The target was ribosome-binding factor A from Pseudomonadota.

Target sequence: MPREFSRALRVGEQIHRELAVLIRTELKDPGVGMITLGDVEVSRDLAYARVYFTVLGDDAARTASESALRRASGFLRRELGRRMRLRIVPELRFVYDDSQAHGDRLDALIAKALRQDRERHSED

Starting nanobody, numbered sequentially along the chain: EVQLVESGGGQVETGGSLRLSCQASGSISSFTWIAWFRQRPGKEREFVATISLRSNILTYGSSVKGRFTISRDNAKSTVYLQMNSLKPEDTAVYYCYADYFDNSSWGQGTQVTVSS

Structure prediction before any mutation:
């Protein structure tokens, strides 16, 4: 039986799907490598979306791809709004997903979990 | 909201093995992180292991690395913790934790007891 995801999770899944198509069709710059989208993290108020990505190619292709994504972010945001019929579309922040970024996310996850546990068990 | 149920705990002798399961009720997003934490007697919860479901990256706490293995079965919406070469200091309640940005869930825990 299907269970309802939180709205932020559902929007994140949809953004991932639509954005992969848009990037494939709209980023045709010759220097751009093959971009693979990773996780999409959407805030609960839908104001902000962090979009992780990797690039198949050398360092020049990575740099060109990151620049192309940053230049296209406003256009991609507008196209997402049209495709998803959102009145308020999250601001897109593209983050290259290297080992440092992954480690930072893990540290934040651990800190959040432990803080939440202490708050839940602070009552007498 | 994802509900998590741990199972597979029990008693085992030093050097033995157990496999814990964390089953999520309903579907889980590919963006979800699943982690195991444990609470040893008289201690606060501590990190044991995690898997990032989209990227399939596995990370372990230093005290369990090489002995514990985290894995998953997407068809069953289940994450496993294989615990080998168990020691008395592994005695704890083991908790499953799911994290998806500004949402999270804890399981109720399963007891693991390792006798000398």
């Amino acid at each position: 039986m299907p269970r309802e995801f939180s709205r932020a999770l559902r929007v994140g899944e949809q953004i991932h799907r639509e954005l992969a198509v848009l990037i494939r069709t709209e980023l045709k710059d010759p220097g751009v490598g093959m971009i693979t989208l990773g996780d999409v993290e959407v805030s609960r108020d839908l104001a902000y979306a962090r979009v992780y990505f990797t690039v198949l190619g050398d360092d020049a292709a990575r740099t060109a791809s990151e620049s192309a994504l940053r230049r296209a972010s406003g256009f991609l945001r507008r196209e997402l709004g049209r495709r998803m019929r959102l009145r308020i579309v999250p601001e897109l922040r593209f983050v290259y997903d290297d080992s440092q970024a992954h480690g930072d996310r893990l540290d934040a996850l651990i800190a959040k979990a432990l803080r939440q546990d202490r708050e839940r068990h602070s009552e007498d | 909201e994802v509900q998590l149920v741990e199972s597979g705990g029990g008693q085992v002798e030093t050097g033995g093995s157990l496999r814990l399961s964390c089953q999520a009720s309903g579907s889980i997003s590919s963006f979800t992180w699943i982690a195991w934490f444990r609470q040893r007697p008289g201690k606060e919860r501590e990190f044991v292991a995690t898997i990032s479901l989209r990227s399939n990256i596995l990370t372990y706490g230093s005290s369990v690395k090489g002995r514990f293995t985290i894995s998953r079965d997407n068809a069953k919406s289940t994450v496993y913790l294989q615990m080998n070469s168990l020691k008395p200091e592994d005695t704890a309640v083991y908790y499953c934790y799911a994290d998806y940005f500004d949402n999270s869930s804890w399981g109720q825990g399963t007891q693991v007891t390792v006798s000398s």

All structures and binding outcomes were computational predictions, and none was measured.

## F101L

Binder F101, in CDR3, contacted target E41, V42 and S43, and its backbone hydrogen-bonded to target K112. With F101L, predicted binding ended up weaker than in the starting design, which remained the reference. The variant could not be placed reliably, suggesting that leucine substituted poorly for the broad ring.

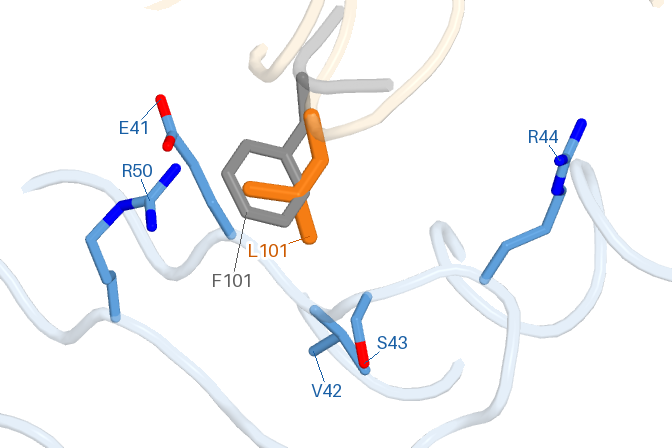
F101L beside target E41, V42, S43, R44 and R50, with the old side chain gray, the new one orange and target residues blue. Only one of the repeated predictions is pictured each time, with dashes for its possible hydrogen bonds; only those that persist from model to model count as bonds in the text.

## F31K, F101L

F101L was paired with F31K in CDR1, where the ring had touched target G12, E13, H16, D39 and V40. The pair was expected to weaken the complex greatly. No reliable pose emerged; losing a second aromatic side chain probably compounded the first loss.

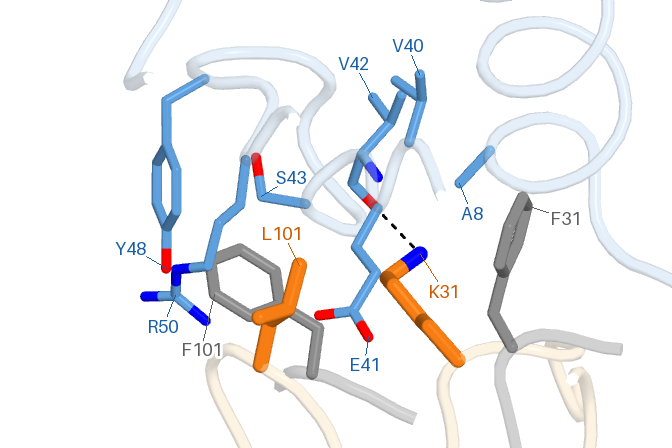
F101L and F31K with target A8, V40–S43, Y48 and R50.

## T59Q

Binder T59, in CDR2, rested against target L106. With T59Q, predicted binding rose sharply, and the variant became the reference. Glutamine still touched L106, while binder F37 gained target L109 and binder R54 lost target D39. These small shifts did not explain so large a gain.

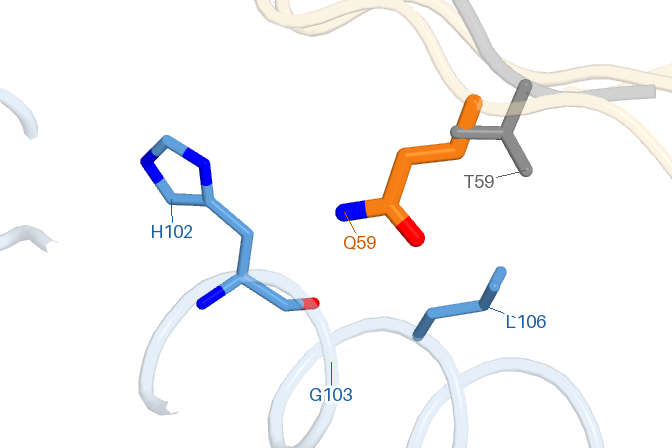
T59Q with target H102, G103 and L106.

## F101V

In the new reference, binder F101 also reached target R50. F101V gave a far looser predicted binder, with no dependable placement. Short, branched valine presumably could not span the target strand surface that the ring had covered.

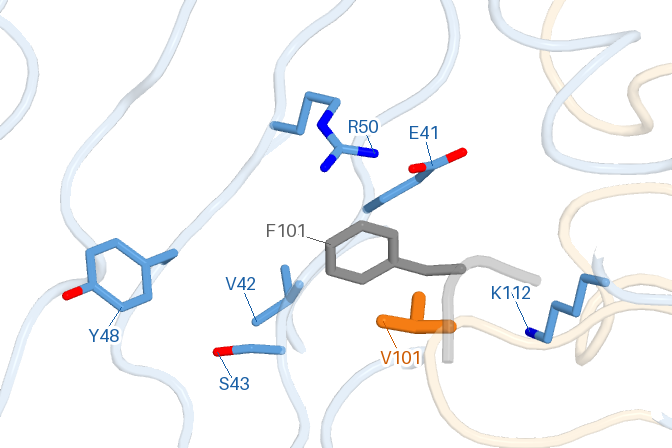
F101V with target E41–S43, Y48, R50 and K112.

## I34V, Q59T, N103F

Binder I34 (CDR1) had no persistent target contact, Q59 touched target L106, and N103 (CDR3) touched target F5 and hydrogen-bonded to target R44. With all three substitutions, predicted binding improved, and they were carried forward. V34 stayed off the interface, the restored T59 kept L106, and F103 lay against target E4, F5, A8 and R44. Binder S30 and F31 also gained target F5, while S30 lost its hydrogen bonds to target E13. Nonpolar packing around F5 was a plausible cause, although this variant did not separate the substitutions.

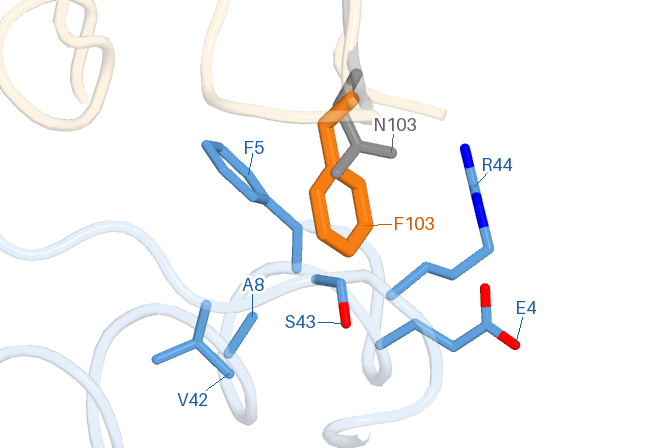
N103F with target E4, F5, A8 and V42–R44.

## F31V, Y100L, F103Y

Binder F31, Y100 and F103 all touched target F5; Y100 (CDR3) also contacted target L9 and E41 and hydrogen-bonded to the target V42 backbone. Relative to the reference, these substitutions were predicted to strongly disfavor complex formation. The pose was uncertain. Disruption of the aromatic cluster around F5 was likely, but could not be assigned to one change.

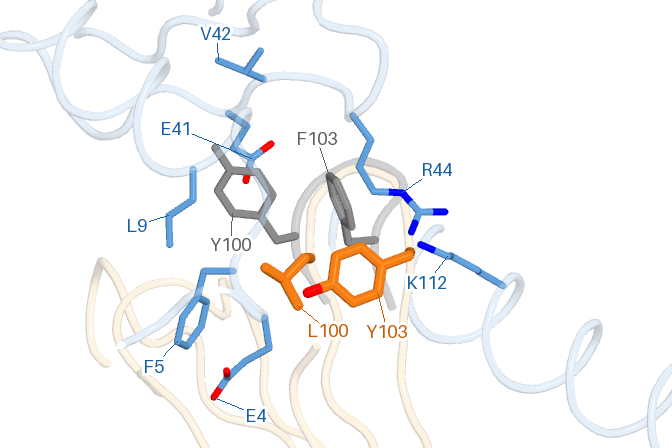
Y100L and F103Y with target E4, F5, L9, E41, V42, R44 and K112.

## I57L, Y100G

Binder I57 (CDR2) touched target H102, and Y100 linked the target's first helix to its V42 strand. With I57L and Y100G, the binder ended up far weaker in the prediction and could not be positioned reliably. Glycine removed a whole side chain and probably loosened CDR3, though I57L may have contributed.

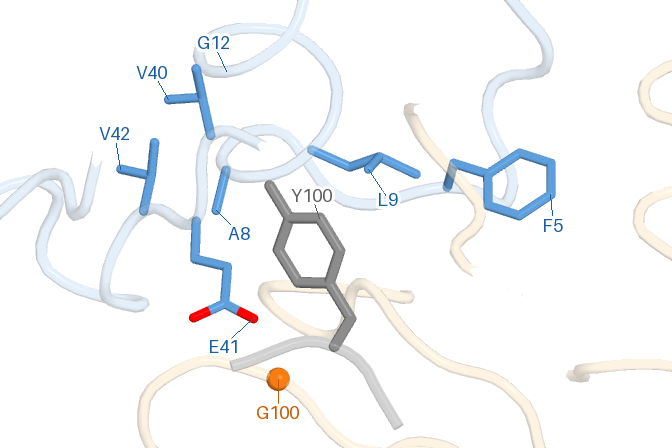
Y100G with target F5, A8, L9, G12 and V40–V42.

## F103N

This reversion replaced the binder ring lying against target E4, F5, A8 and R44. It was expected to weaken the complex greatly. Asparagine only grazed target K112, and binder Y100 lost target E41 and V42. New hydrogen bonds from binder S30, S52 and R54 evidently did not compensate. This isolated change supported F103 as an anchor and a source of the earlier gain.

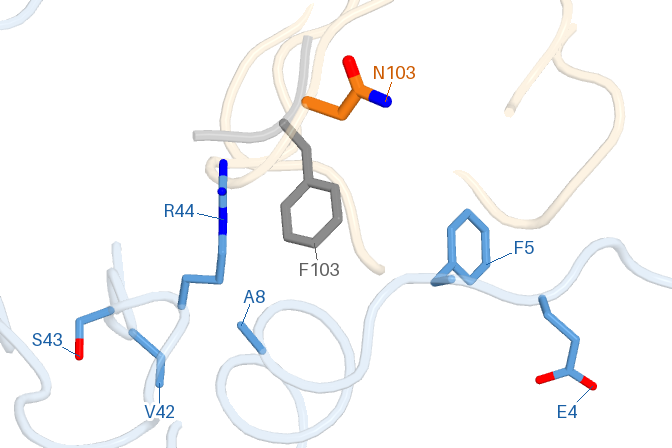
F103N with target E4, F5, A8 and V42–R44.

## D102T

Binder D102 (CDR3) contacted target S43 and R44, hydrogen-bonding to R44 through its own backbone and to the R44 backbone through its side chain. With D102T, predicted binding fell sharply. Threonine kept only the bond from its own backbone, suggesting that the carboxylate had helped fasten the loop.

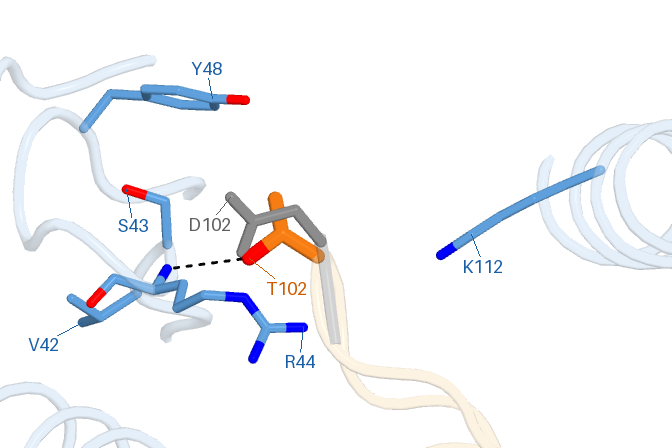
D102T with target V42–R44, Y48 and K112.

## F101Y, F103M

Binder F101 now covered target E41–S43, Y48 and R50, and F103 occupied its site by target F5. F101Y with F103M gave a far looser predicted binder. Y101 touched target L9 and E41 and kept the backbone bond to target K112, but left the rest of the patch; M103 retained only F5. Both anchors appeared compromised, so neither could be blamed alone.

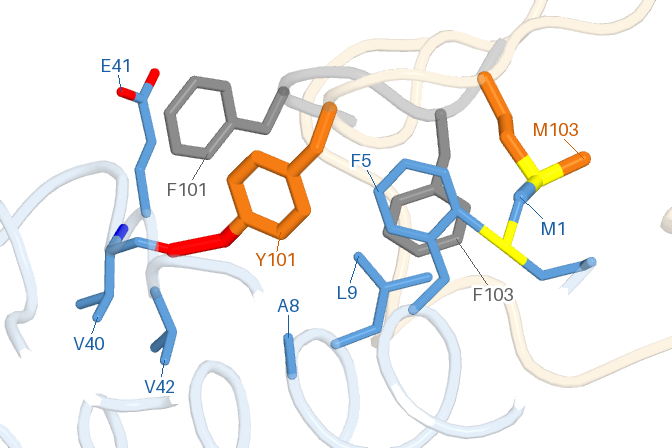
F101Y and F103M with target M1, F5, A8, L9 and V40–V42.

## W33L, F101Y, F103R

Binder W33 (CDR1) lay along target helix residues H102, R105, L106 and L109; F101 and F103 held the contacts above. For this variant, predicted binding deteriorated greatly, and no pose was dependable. Leucine offered the helix less surface, and arginine put positive charge where F103 had met target R44; either, or F101Y, could have mattered.

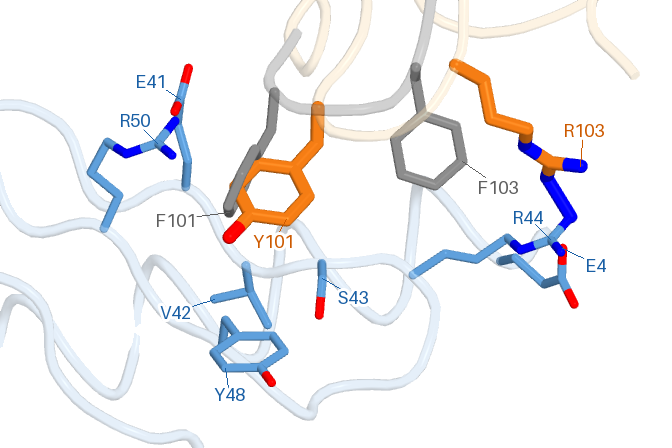
F101Y and F103R with target E4, E41–R44, Y48 and R50.

## S30D

Binder S30 (CDR1) touched target F5 and L9. S30D seemed to leave modelled complex formation essentially unaffected and was not retained. Aspartate kept both contacts, suggesting that this position tolerated a small charged residue.

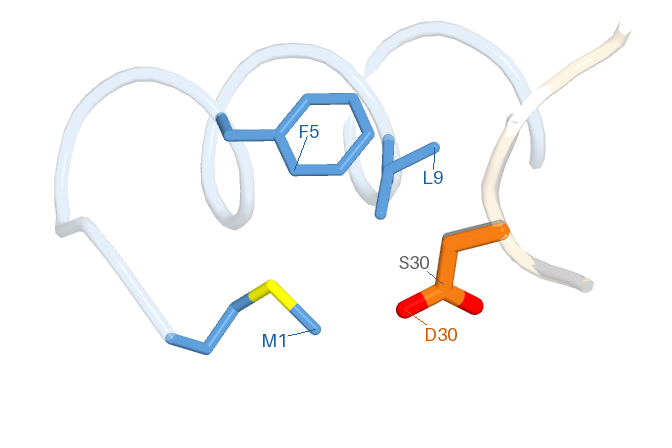
S30D with target M1, F5 and L9.

## G26T, R54Q, F103L

Binder G26 (CDR1) grazed target M1, R54 (CDR2) touched target D39, and F103 sat by target F5. With these substitutions, predicted binding ended up far weaker. T26 brushed target S6, and Q54 kept D39 while hydrogen-bonding to the target V40 backbone. L103 kept target F5 and R44 but lost E4 and A8, and binder D102 lost its backbone bond to R44. Leucine may have underfilled the site, although it was not tested alone.

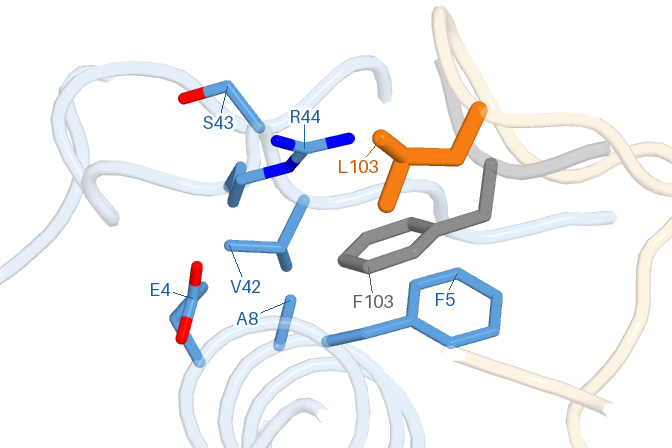
F103L with target E4, F5, A8 and V42–R44.

## F31W, S52H

Binder F31 touched target F5, and S52 (CDR2) only skimmed target H102. The pair was expected to strengthen the complex and became the reference. W31 kept F5, while H52 contacted H102 and hydrogen-bonded to target D39. Binder R54 gained target G38, and binder W106 hydrogen-bonded to target Q116. Histidine plausibly helped by bridging a strand and a helix, though its effect was not isolated.

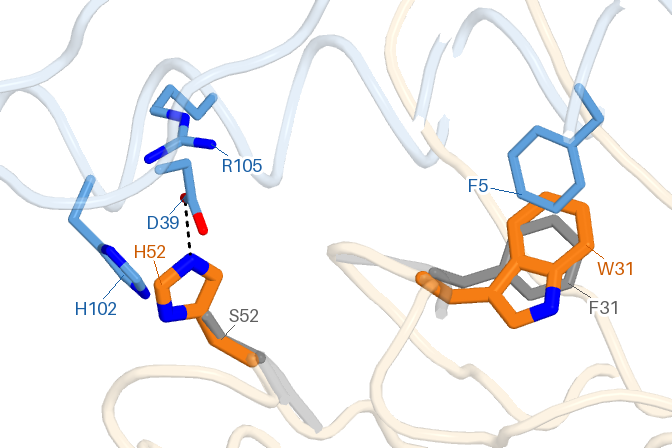
S52H and F31W with target F5, D39, H102 and R105.

## R54N, D99Q, Y100F

Binder R54 and D99 (CDR3) formed salt bridges with target D39 and K112, respectively, and Y100 hydrogen-bonded to the target V42 backbone. With these substitutions, predicted binding went down. N54 hydrogen-bonded to D39, Q99 still touched target L109, and F100 kept the ring contacts. Both salt bridges and the hydroxyl bond were gone, however, as was the binder T32 bond to target E41, which together probably explained the decline.

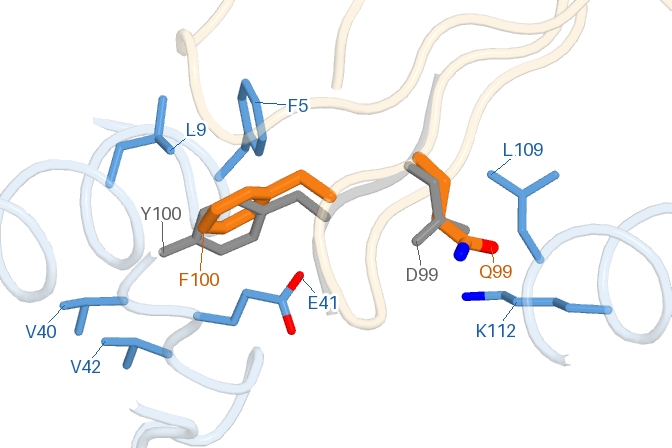
Y100F and D99Q with target F5, L9, V40–V42, L109 and K112.

## W33H, F101K

Binder W33 covered the target helix around L106, and F101 the strands around Y48 and R50. W33H with F101K gave a far looser predicted binder without a trustworthy pose. Both changes exchanged broad hydrophobic surfaces for polar ones, and lysine may have been repelled by target R50.

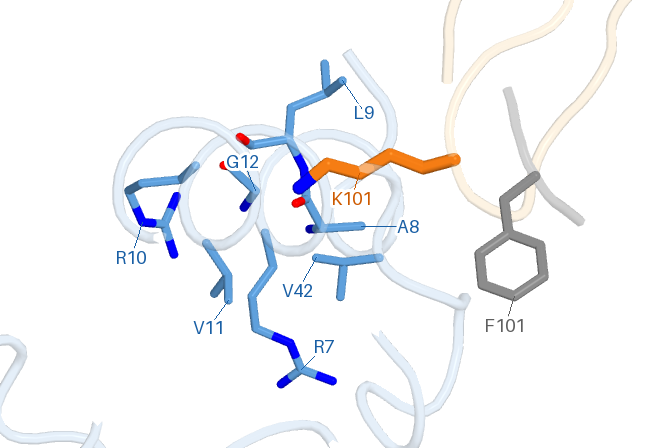
F101K, overlaid on the earlier design's pose, with target R7–G12 and V42.

## W31F, L53I, N56G

Binder W31 touched target F5, while L53 and N56 (CDR2) made no lasting target contact. For this variant, predicted binding persisted about unchanged, and the reference was kept. F31 still touched F5, and I53 and G56 remained off the interface. Binder D102 gained a salt bridge to target R44, while binder W106 lost its bond to target Q116. Either ring thus appeared adequate at 31, indirectly pointing to H52 for the earlier gain.

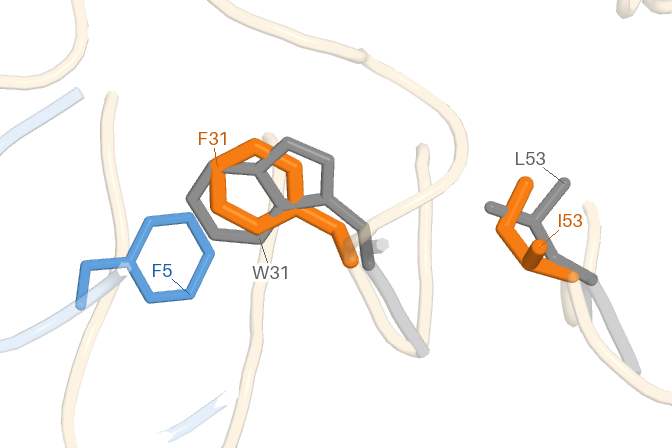
W31F and L53I with target F5.

## D102Y

Binder D102 held target S43 and R44, its side chain bonded to the R44 backbone. Relative to the reference, D102Y was predicted to strongly disfavor complex formation. Tyrosine kept the packing and its own backbone bond but, like threonine, lost the side-chain bond, implicating the carboxylate again. Binder W31 also moved from target F5 to E13, H16 and D39.

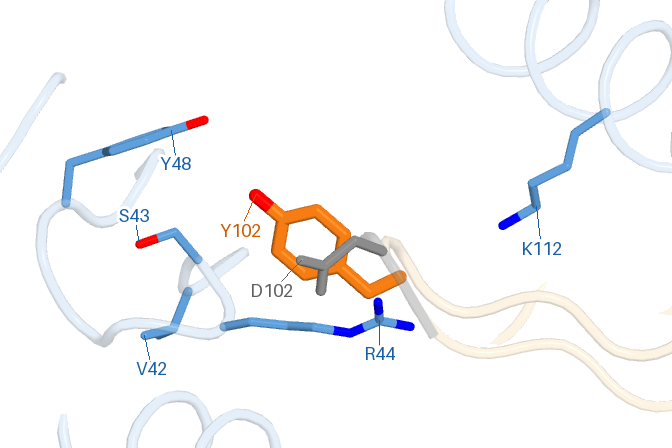
D102Y with target V42–R44, Y48 and K112.

## Final design and target preferences

The best design carried F31W, I34V, S52H and N103F. It was predicted to bind far better than the starting nanobody, with a confidently modelled interface.

Final sequence: EVQLVESGGGQVETGGSLRLSCQASGSISSWTWVAWFRQRPGKEREFVATIHLRSNILTYGSSVKGRFTISRDNAKSTVYLQMNSLKPEDTAVYYCYADYFDFSSWGQGTQVTVSS

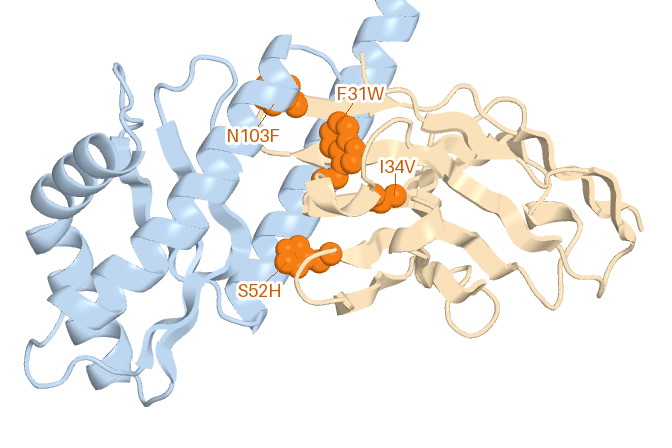
The final complex, with the target pale blue, the binder pale orange and side chains differing from the start as orange spheres.

The predictions favored an aromatic CDR3 fastened by polar bonds. Single substitutions gave the clearest support to binder F101 on the target strands, D102 at the target R44 backbone, and F103 against target E4, F5, A8 and R44. Combined substitutions suggested keeping binder Y100 near target F5 and V42, an aromatic at binder 31, W33 along the target L106 helix, H52 between target D39 and H102, and the charges of binder R54 and D99 opposite target D39 and K112. Binder framework residues F37, E44, R45, F47 and W106 contacted the target's I110–R118 stretch but were not varied.

Binder positions 30, 53 and 56 appeared tolerant, and glutamine at 59 was favorable in the starting background but was not retested. The predictions argued against shrinking the aromatic anchors, making them polar or positively charged, or removing the carboxylate at binder 102.